The surface this binder covers is a helical stretch of KdpE, together with the neighbouring loops and strands. KdpE is the two-component response regulator of the KDP operon, here from Bacillota, and the sequence may represent just one domain. All structures and binding effects below are computed predictions, with no experimental measurement behind them.

The target: MKFNDLVIDLSQRSVILGGERVKLTPTEYDLLKILATNADKVITQRQLLQQVWGGHHSESESHYLRVYNSHLRKKLEEDPTRPKLIVTESGIGYRFVTPE

The starting antibody Fv: VH: EVQLVESGGGLVKPGGSLRLSCAASGYTSDEDDIHWVRQAPGKGLEWIGYIQLDTGTAHYNEKFKTRFTISVDKAKNSAYLQMNSLRAEDTAVYYCTRLDIEDLEYFYWGQGTLVTVSS VL: DIQMTQSPSSLSASVGDRVTITCRASEDVEGILAWYQQKPGKVPKLLIYDADDLSTGVPSRFSGTGSGTDYTLTISSLQPEDVATYFCQQVLYLPLTFGQGTKLEIK

A model of the two together, with the target as the first chain:
Amino acid sequence: MKFNDLVIDLSQRSVILGGERVKLTPTEYDLLKILATNADKVITQRQLLQQVWGGHHSESESHYLRVYNSHLRKKLEEDPTRPKLIVTESGIGYRFVTPE
Amino acid sequence: EVQLVESGGGLVKPGGSLRLSCAASGYTSDEDDIHWVRQAPGKGLEWIGYIQLDTGTAHYNEKFKTRFTISVDKAKNSAYLQMNSLRAEDTAVYYCTRLDIEDLEYFYWGQGTLVTVSS
Amino acid sequence: DIQMTQSPSSLSASVGDRVTITCRASEDVEGILAWYQQKPGKVPKLLIYDADDLSTGVPSRFSGTGSGTDYTLTISSLQPEDVATYFCQQVLYLPLTFGQGTKLEIK
């Protein structure tokens, strides 16, 4: 998968941004994969929790989702405080936005 | 600049109740969380819980869940900590803090309000 | 609950010394860790977030490193105004938990 200078290699579970490898934890990678595979579609918090963590969910798991998205933004966004790649759809979920 | 001001502390007898307020001024975001943290005199920091401003959903340290309630009034840009069945061990300075966990850029602390639980 | 254990509990150092304070989590907190400075009679102040990111306005002599369960706060050249108690906090797992604190004094 390729989005401008971001390359996600599904077979090697590797991420390259601007020619440099980005080290992700297994959970960070799984979250990115689901978001990028569904690019430009809103994925609900419930769906993300189910697909990444599976099984039962609690209020604590919603906190984990917010933290892991913050970490992805820090590693992948030009400005994590003004994200353009991984955007929050308030009250609903998250969306991976393909670069123009 | 964001400022947080706690109020409502004071002297209360064991078994009593007290409501603390946290008024925010300056910039705020709907996705900010307001946290309550306390510090007993000469002791470390203890997390009580937080509330999401956009949903009003609160999350608690299990230690406090039966006695303490966190709420928000978005119109007043304020959060509240309702404390019931107070004990001497609840004597502490109570802080509210703002955490934007999705941006991780700001973590502001209020000046704190002292709660003393004593006969 | 994640236990956060700081080392040492207290220390004295001279102005200009390199100071290190460590924080160990009972489980992997994945670098989602903050460091705070609390000067006597004052409120805590954020120094480092995300293990190694310097908060705005914090002097560059402060730095953070670490991953997994082991994290370190470093002051490269201790200054008199750095007399404080320092706390770590993990921010990944609820309940959020703090280290017990490290009291730093000037010799």

Binder residues carry H: for the heavy chain or L: for the light chain, and target residues have no prefix. Numbering runs sequentially along each chain and follows no antibody scheme.

Candidate 1 is H:D33E/L:E30K/L:L92V. In the starting design, H:D33 forms a salt bridge with R66, L:E30 hydrogen-bonds to Y68, and L:L92 rests against V67 and Y68. If these edits go ahead, the running best is predicted to remain the better binder. The variant cannot be placed reliably, so its contacts are unknown. Lengthening an acid, reversing a charge or shortening a hydrophobic side chain could each be responsible.

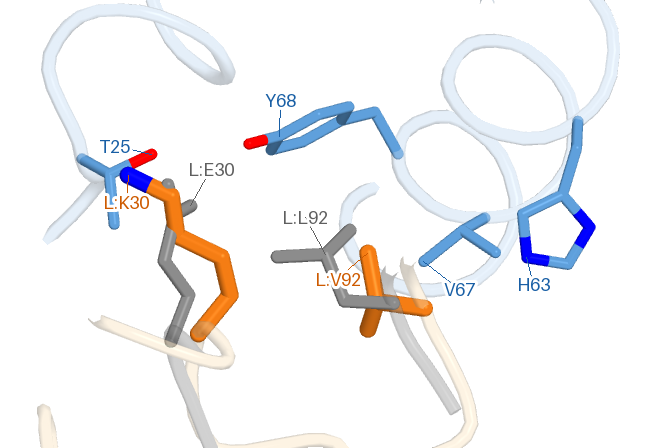
L:E30K/L:L92V is overlaid on the earlier pose near V67 and Y68, with old side chains gray, new ones orange and target residues blue. These views use one predicted model apiece and draw its polar contacts as dashes; only those that persist from model to model count as bonds in the text.

Candidate 2 is H:Y50W/L:L92I/L:L94N. H:Y50 grazes H63 and R66, L:L92 meets V67 and Y68, and L:L94 lies against S60 and H63. The change is predicted to hurt binding. No dependable pose emerges, though reshaping one leucine and making another polar may spoil the fit of CDR-L3.

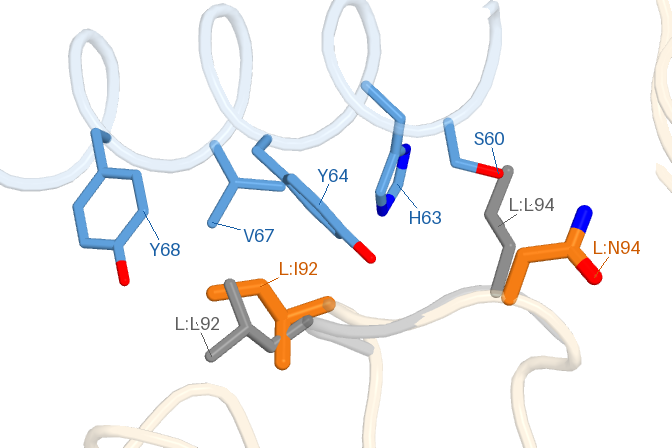
L:L92I/L:L94N is overlaid on the earlier pose near S60, H63, V67 and Y68.

Candidate 3, H:Y50W/L:G31E/L:L92Y, enlarges the residues beside H63 and V67 and adds an acid at L:G31, which has no stable contact. Here, modelled binding gets much worse. Crowding is plausible, but the placement is too uncertain to show it.

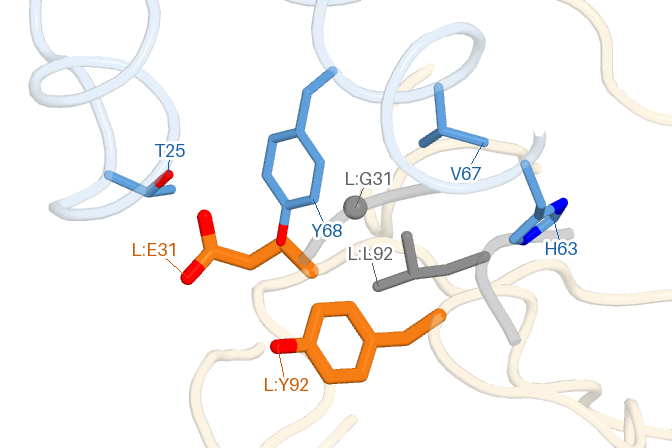
L:L92Y/L:G31E is shown with T25, H63, V67 and Y68.

Candidate 4, H:D103I, replaces a CDR-H3 aspartate that leans on T81. If this edit is engineered in, the target is expected to find the binder an essentially unchanged partner. Isoleucine reaches P80 as well as T81, but neither that contact nor the lost charge seems to matter much. The starting design remains the running best.

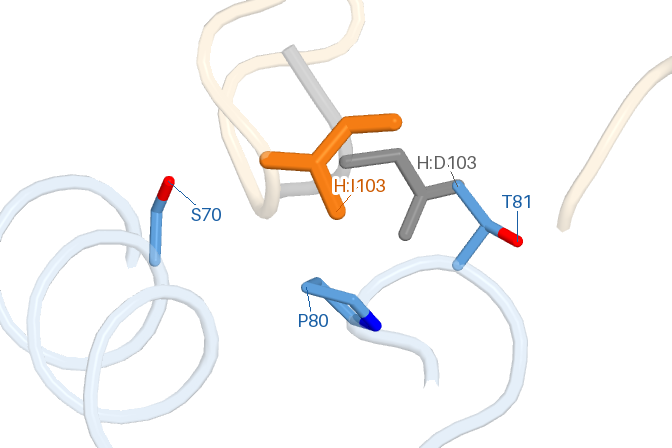
H:D103I is shown with S70, P80 and T81.

Candidate 5 is H:E31N/H:T57S/H:L104F. The backbone of H:E31 hydrogen-bonds to R66, H:T57 has no lasting contact, and H:L104 sits against S70. For this variant, predicted binding improves, and all three edits are carried forward.

H:N31 keeps the backbone bond and adds a hydrogen bond to S90, H:S57 brushes E59 and S60, and H:F104 lies across K74, P80 and T81. Elsewhere, L:L94 gains a backbone hydrogen bond to Y64, while L:Y93 loses its packing there. A phenyl ring suits proline and the hydrocarbon stem of lysine, which may explain the gain, although the edits cannot be separated.

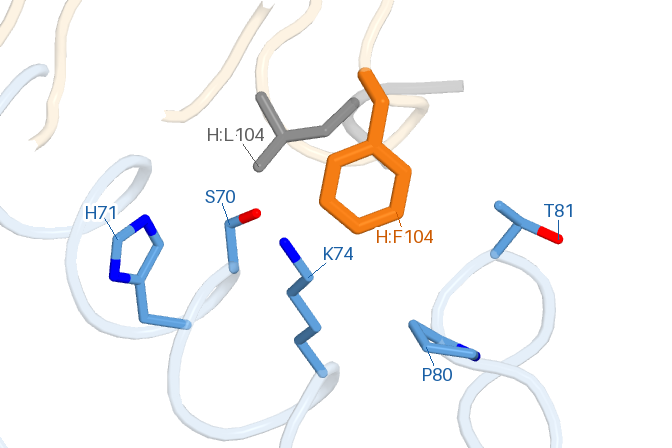
H:L104F is shown with S70, K74, P80 and T81.

Candidate 6, L:Y93H, alters a CDR-L3 tyrosine that now only skims Y64. If it goes ahead, the running best is predicted to be outperformed, so the edit is kept. Histidine touches Y64 just as lightly, leaving the gain unexplained locally. H:D30 acquires a hydrogen bond to S90, perhaps through a small shift in how the antibody sits.

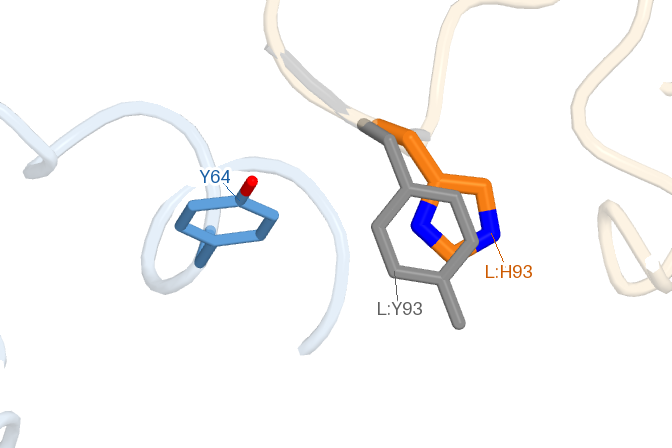
L:Y93H is shown beside Y64.

Candidate 7 is H:Q52R/H:D54Y/L:L92F. In CDR-H2, H:Q52 hydrogen-bonds to S62 and H:D54 to the backbone of G91. L:L92 touches Y68 and bonds through its backbone to H63. The change is predicted to hurt binding badly. With no trustworthy pose, the cause stays open, though every replacement adds bulk at an existing contact.

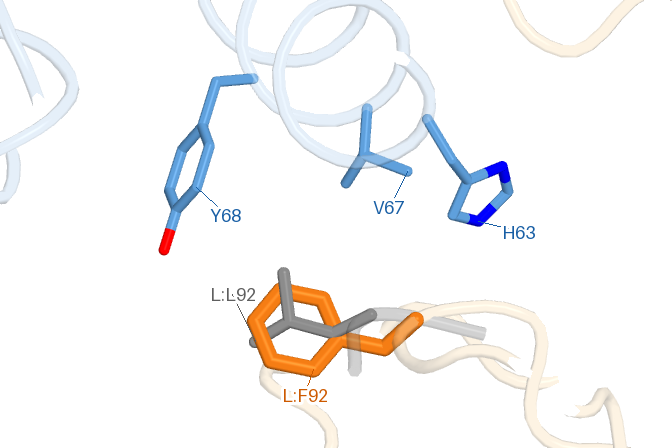
L:L92F is shown with H63, V67 and Y68.

Candidate 8 is H:N31R/H:L99I/L:I32V. H:N31 bonds through its backbone to R66, H:L99 grazes H63, and L:I32 covers V67 and H71. With these edits, computed binding stays about where it was, and none is kept. H:R31 preserves the backbone bond, which needs no particular side chain. H:I99 loses steady contact and L:V32 retains only V67, suggesting that the H71 contact is dispensable.

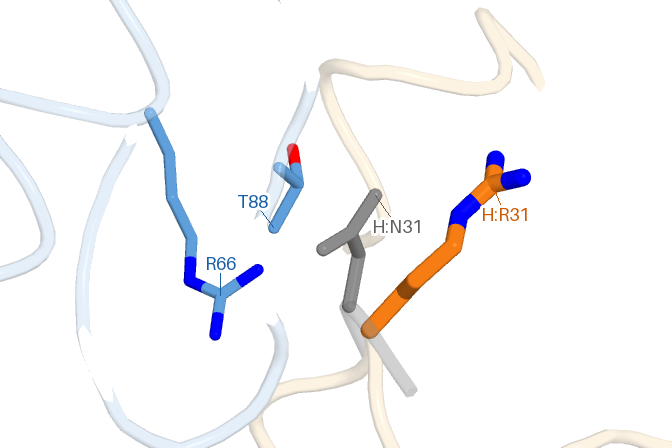
H:N31R is shown with R66 and T88.

Candidate 9 is H:A58T/L:V91L/L:L92Y. H:A58 lightly touches S60, both light-chain residues make backbone hydrogen bonds to H63, and L:L92 also meets Y68. With these edits built in, the target is expected to find the binder a far looser partner. The new contacts cannot be read with confidence. Larger side chains might push CDR-L3 away from the helix.

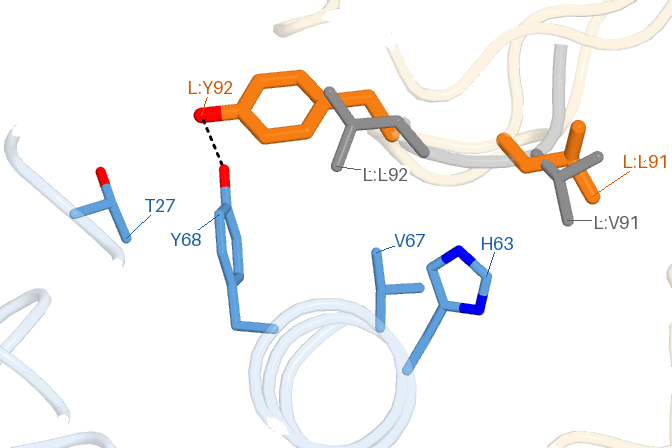
L:V91L/L:L92Y is shown with T27, H63, V67 and Y68.

Candidate 10 is H:T55S/H:I101M/H:D103P. H:T55 rests on G91, H:I101 touches V67 and bonds through its backbone to S70, and H:D103 skims T81. For this variant, predicted binding persists roughly unchanged, and the running best stands.

H:S55 lets go of G91, H:M101 settles against S70, and H:P103 still skims T81. The H:D30 bond to S90 and the H:F104 contact with P80 also disappear. The contacts do not explain why these losses cost so little.

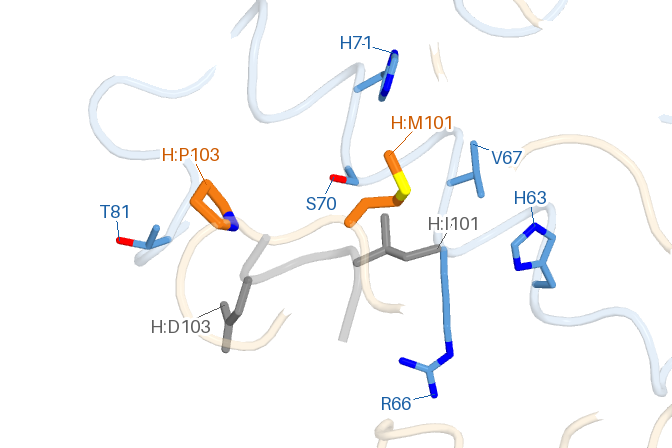
H:I101M/H:D103P is shown with V67, S70 and T81.

Candidate 11 is H:D54Y/L:I32V/L:S55Q. H:D54 bonds to the G91 backbone, L:I32 touches V67 and H71, and L:S55 has no stable contact. If these edits go ahead, the running best is expected to be outperformed, and all three are carried forward.

H:Y54 trades the hydrogen bond for packing over S90 and G91, L:V32 keeps V67, and L:Q55 stays uninvolved. Glycine leaves its backbone exposed to a flat ring, so the tyrosine is a plausible contributor, though it is not tested alone.

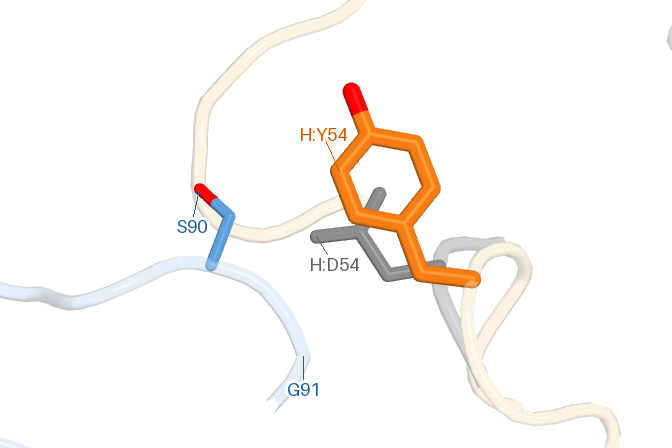
H:D54Y is shown with S90 and G91.

Candidate 12 is H:Q52R/H:H59Y/H:E105R. H:Q52 now hydrogen-bonds to Q45, S62 and R66. H:H59 bonds to S60 and lies against S60 and E61, while H:E105 makes no steady contact. The change is predicted to hurt binding.

H:R52 keeps the S62 bond but brings its positive charge against R66, and H:Y59 retains only E61. H:Y50 loses its bond to the S62 backbone, and packing at S90 and G91 thins. Charge repulsion and lost hydrogen bonds are likely contributors.

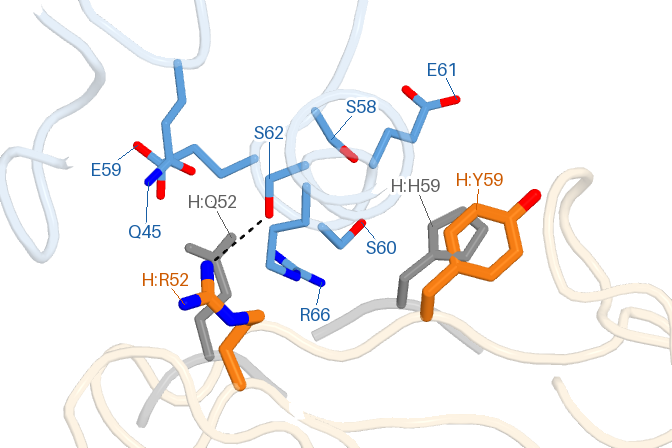
H:Q52R/H:H59Y is shown with Q45, S60, E61, S62 and R66.

Candidate 13 is H:Q52R/H:T55S/L:L92F. It replaces the same bonding glutamine, the threonine on G91 and the leucine at H63, V67 and Y68. When it comes to this combination, modelled binding gets much worse.

H:R52 again presses against R66, now without hydrogen bonds, and H:S55 leaves G91. L:F92 touches Y64, V67 and Y68 but lacks the backbone bond to H63. H:Y50 loses its bonds to the S60, S62 and H63 backbones. New contacts from H:Y50 to R66, H:H59 to E59 and L:H93 to Y64 apparently cannot replace that polar network.

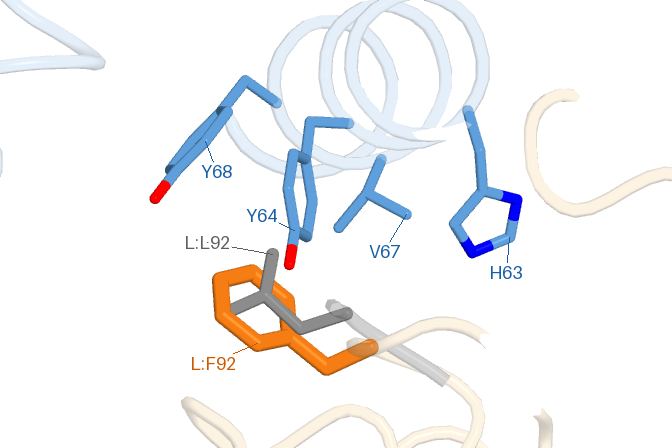
L:L92F is shown with H63, Y64, V67 and Y68.

Candidate 14 is H:N31R/H:Q52L/L:V91L. H:N31 rests against R66, H:Q52 bonds to Q45, S62 and R66, and the L:V91 backbone bonds to H63. For this variant, predicted binding deteriorates sharply.

L:L91 keeps its bond, H:R31 only brushes R66 and T88, and H:L52 lies against E59. H:Y50 loses its bonds to the S62 and H63 backbones, and H:Y54 leaves S90. Because leucine is uncharged, repulsion cannot explain every setback involving H:Q52. Loss of glutamine's hydrogen bonding is the likelier common thread.

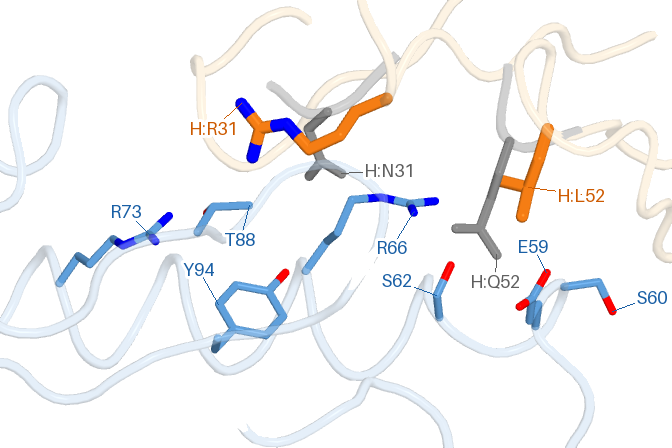
H:N31R/H:Q52L is shown with E59, S62, R66 and T88.

Candidate 15 is L:L92F alone, replacing the leucine that touches V67 and Y68 and bonds through its backbone to H63. If it goes ahead, the running best is predicted to remain the better binder.

Phenylalanine keeps the packing but loses the H63 bond. Across the interface, H:D30 loses its bond to S90, H:Y54 its packing there, and H:E102 its bond to T88, while new heavy-chain bonds form to E59, S60 and N69. The ring probably changes how the whole antibody sits. Since valine, isoleucine and tyrosine here also appear only in losing candidates, leucine's shape may matter as much as its size.

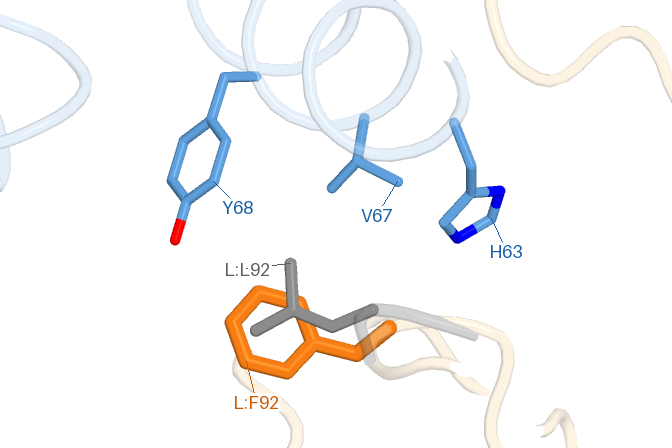
L:L92F is shown beside H63, V67 and Y68.

The overall best is candidate 11, predicted to bind far better than the start. It carries H:E31N/H:D54Y/H:T57S/H:L104F and L:I32V/L:S55Q/L:Y93H.

Its sequence: VH: EVQLVESGGGLVKPGGSLRLSCAASGYTSDNDDIHWVRQAPGKGLEWIGYIQLYTGSAHYNEKFKTRFTISVDKAKNSAYLQMNSLRAEDTAVYYCTRLDIEDFEYFYWGQGTLVTVSS VL: DIQMTQSPSSLSASVGDRVTITCRASEDVEGVLAWYQQKPGKVPKLLIYDADDLQTGVPSRFSGTGSGTDYTLTISSLQPEDVATYFCQQVLHLPLTFGQGTKLEIK

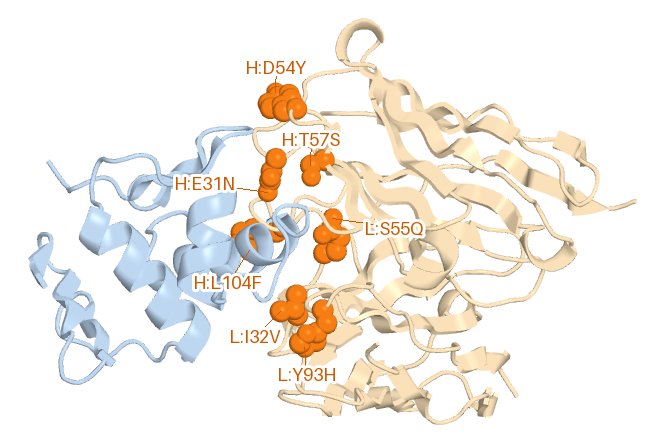
The final complex is shown with the target pale blue, the binder pale orange and the side chains that differ from the start as orange spheres.

The predictions favor a binder that meets this target's basic residues with acids: H:D33 at R66, H:E102 at R73, and L:D50 and L:D53 at K74, although none of these pairings is tested alone. They favor neutral hydrogen-bonding side chains around S62, supplied by H:Q52 and H:Y50, with H:H59 at S60. Along the helix from H63 to Y68, they favor modest aliphatic residues at H:I101, L:V32, L:L92 and L:L94, with the CDR-L3 backbone bonded to H63. Aromatic rings appear welcome over the loops, with H:Y54 at S90 and G91 and H:F104 at P80 and T81, while H:D103 tolerates substitution.

The predictions argue against replacing L:L92, especially with an aromatic residue, and against exchanging H:Q52 for either a positive charge beside R66 or a side chain that cannot hydrogen-bond.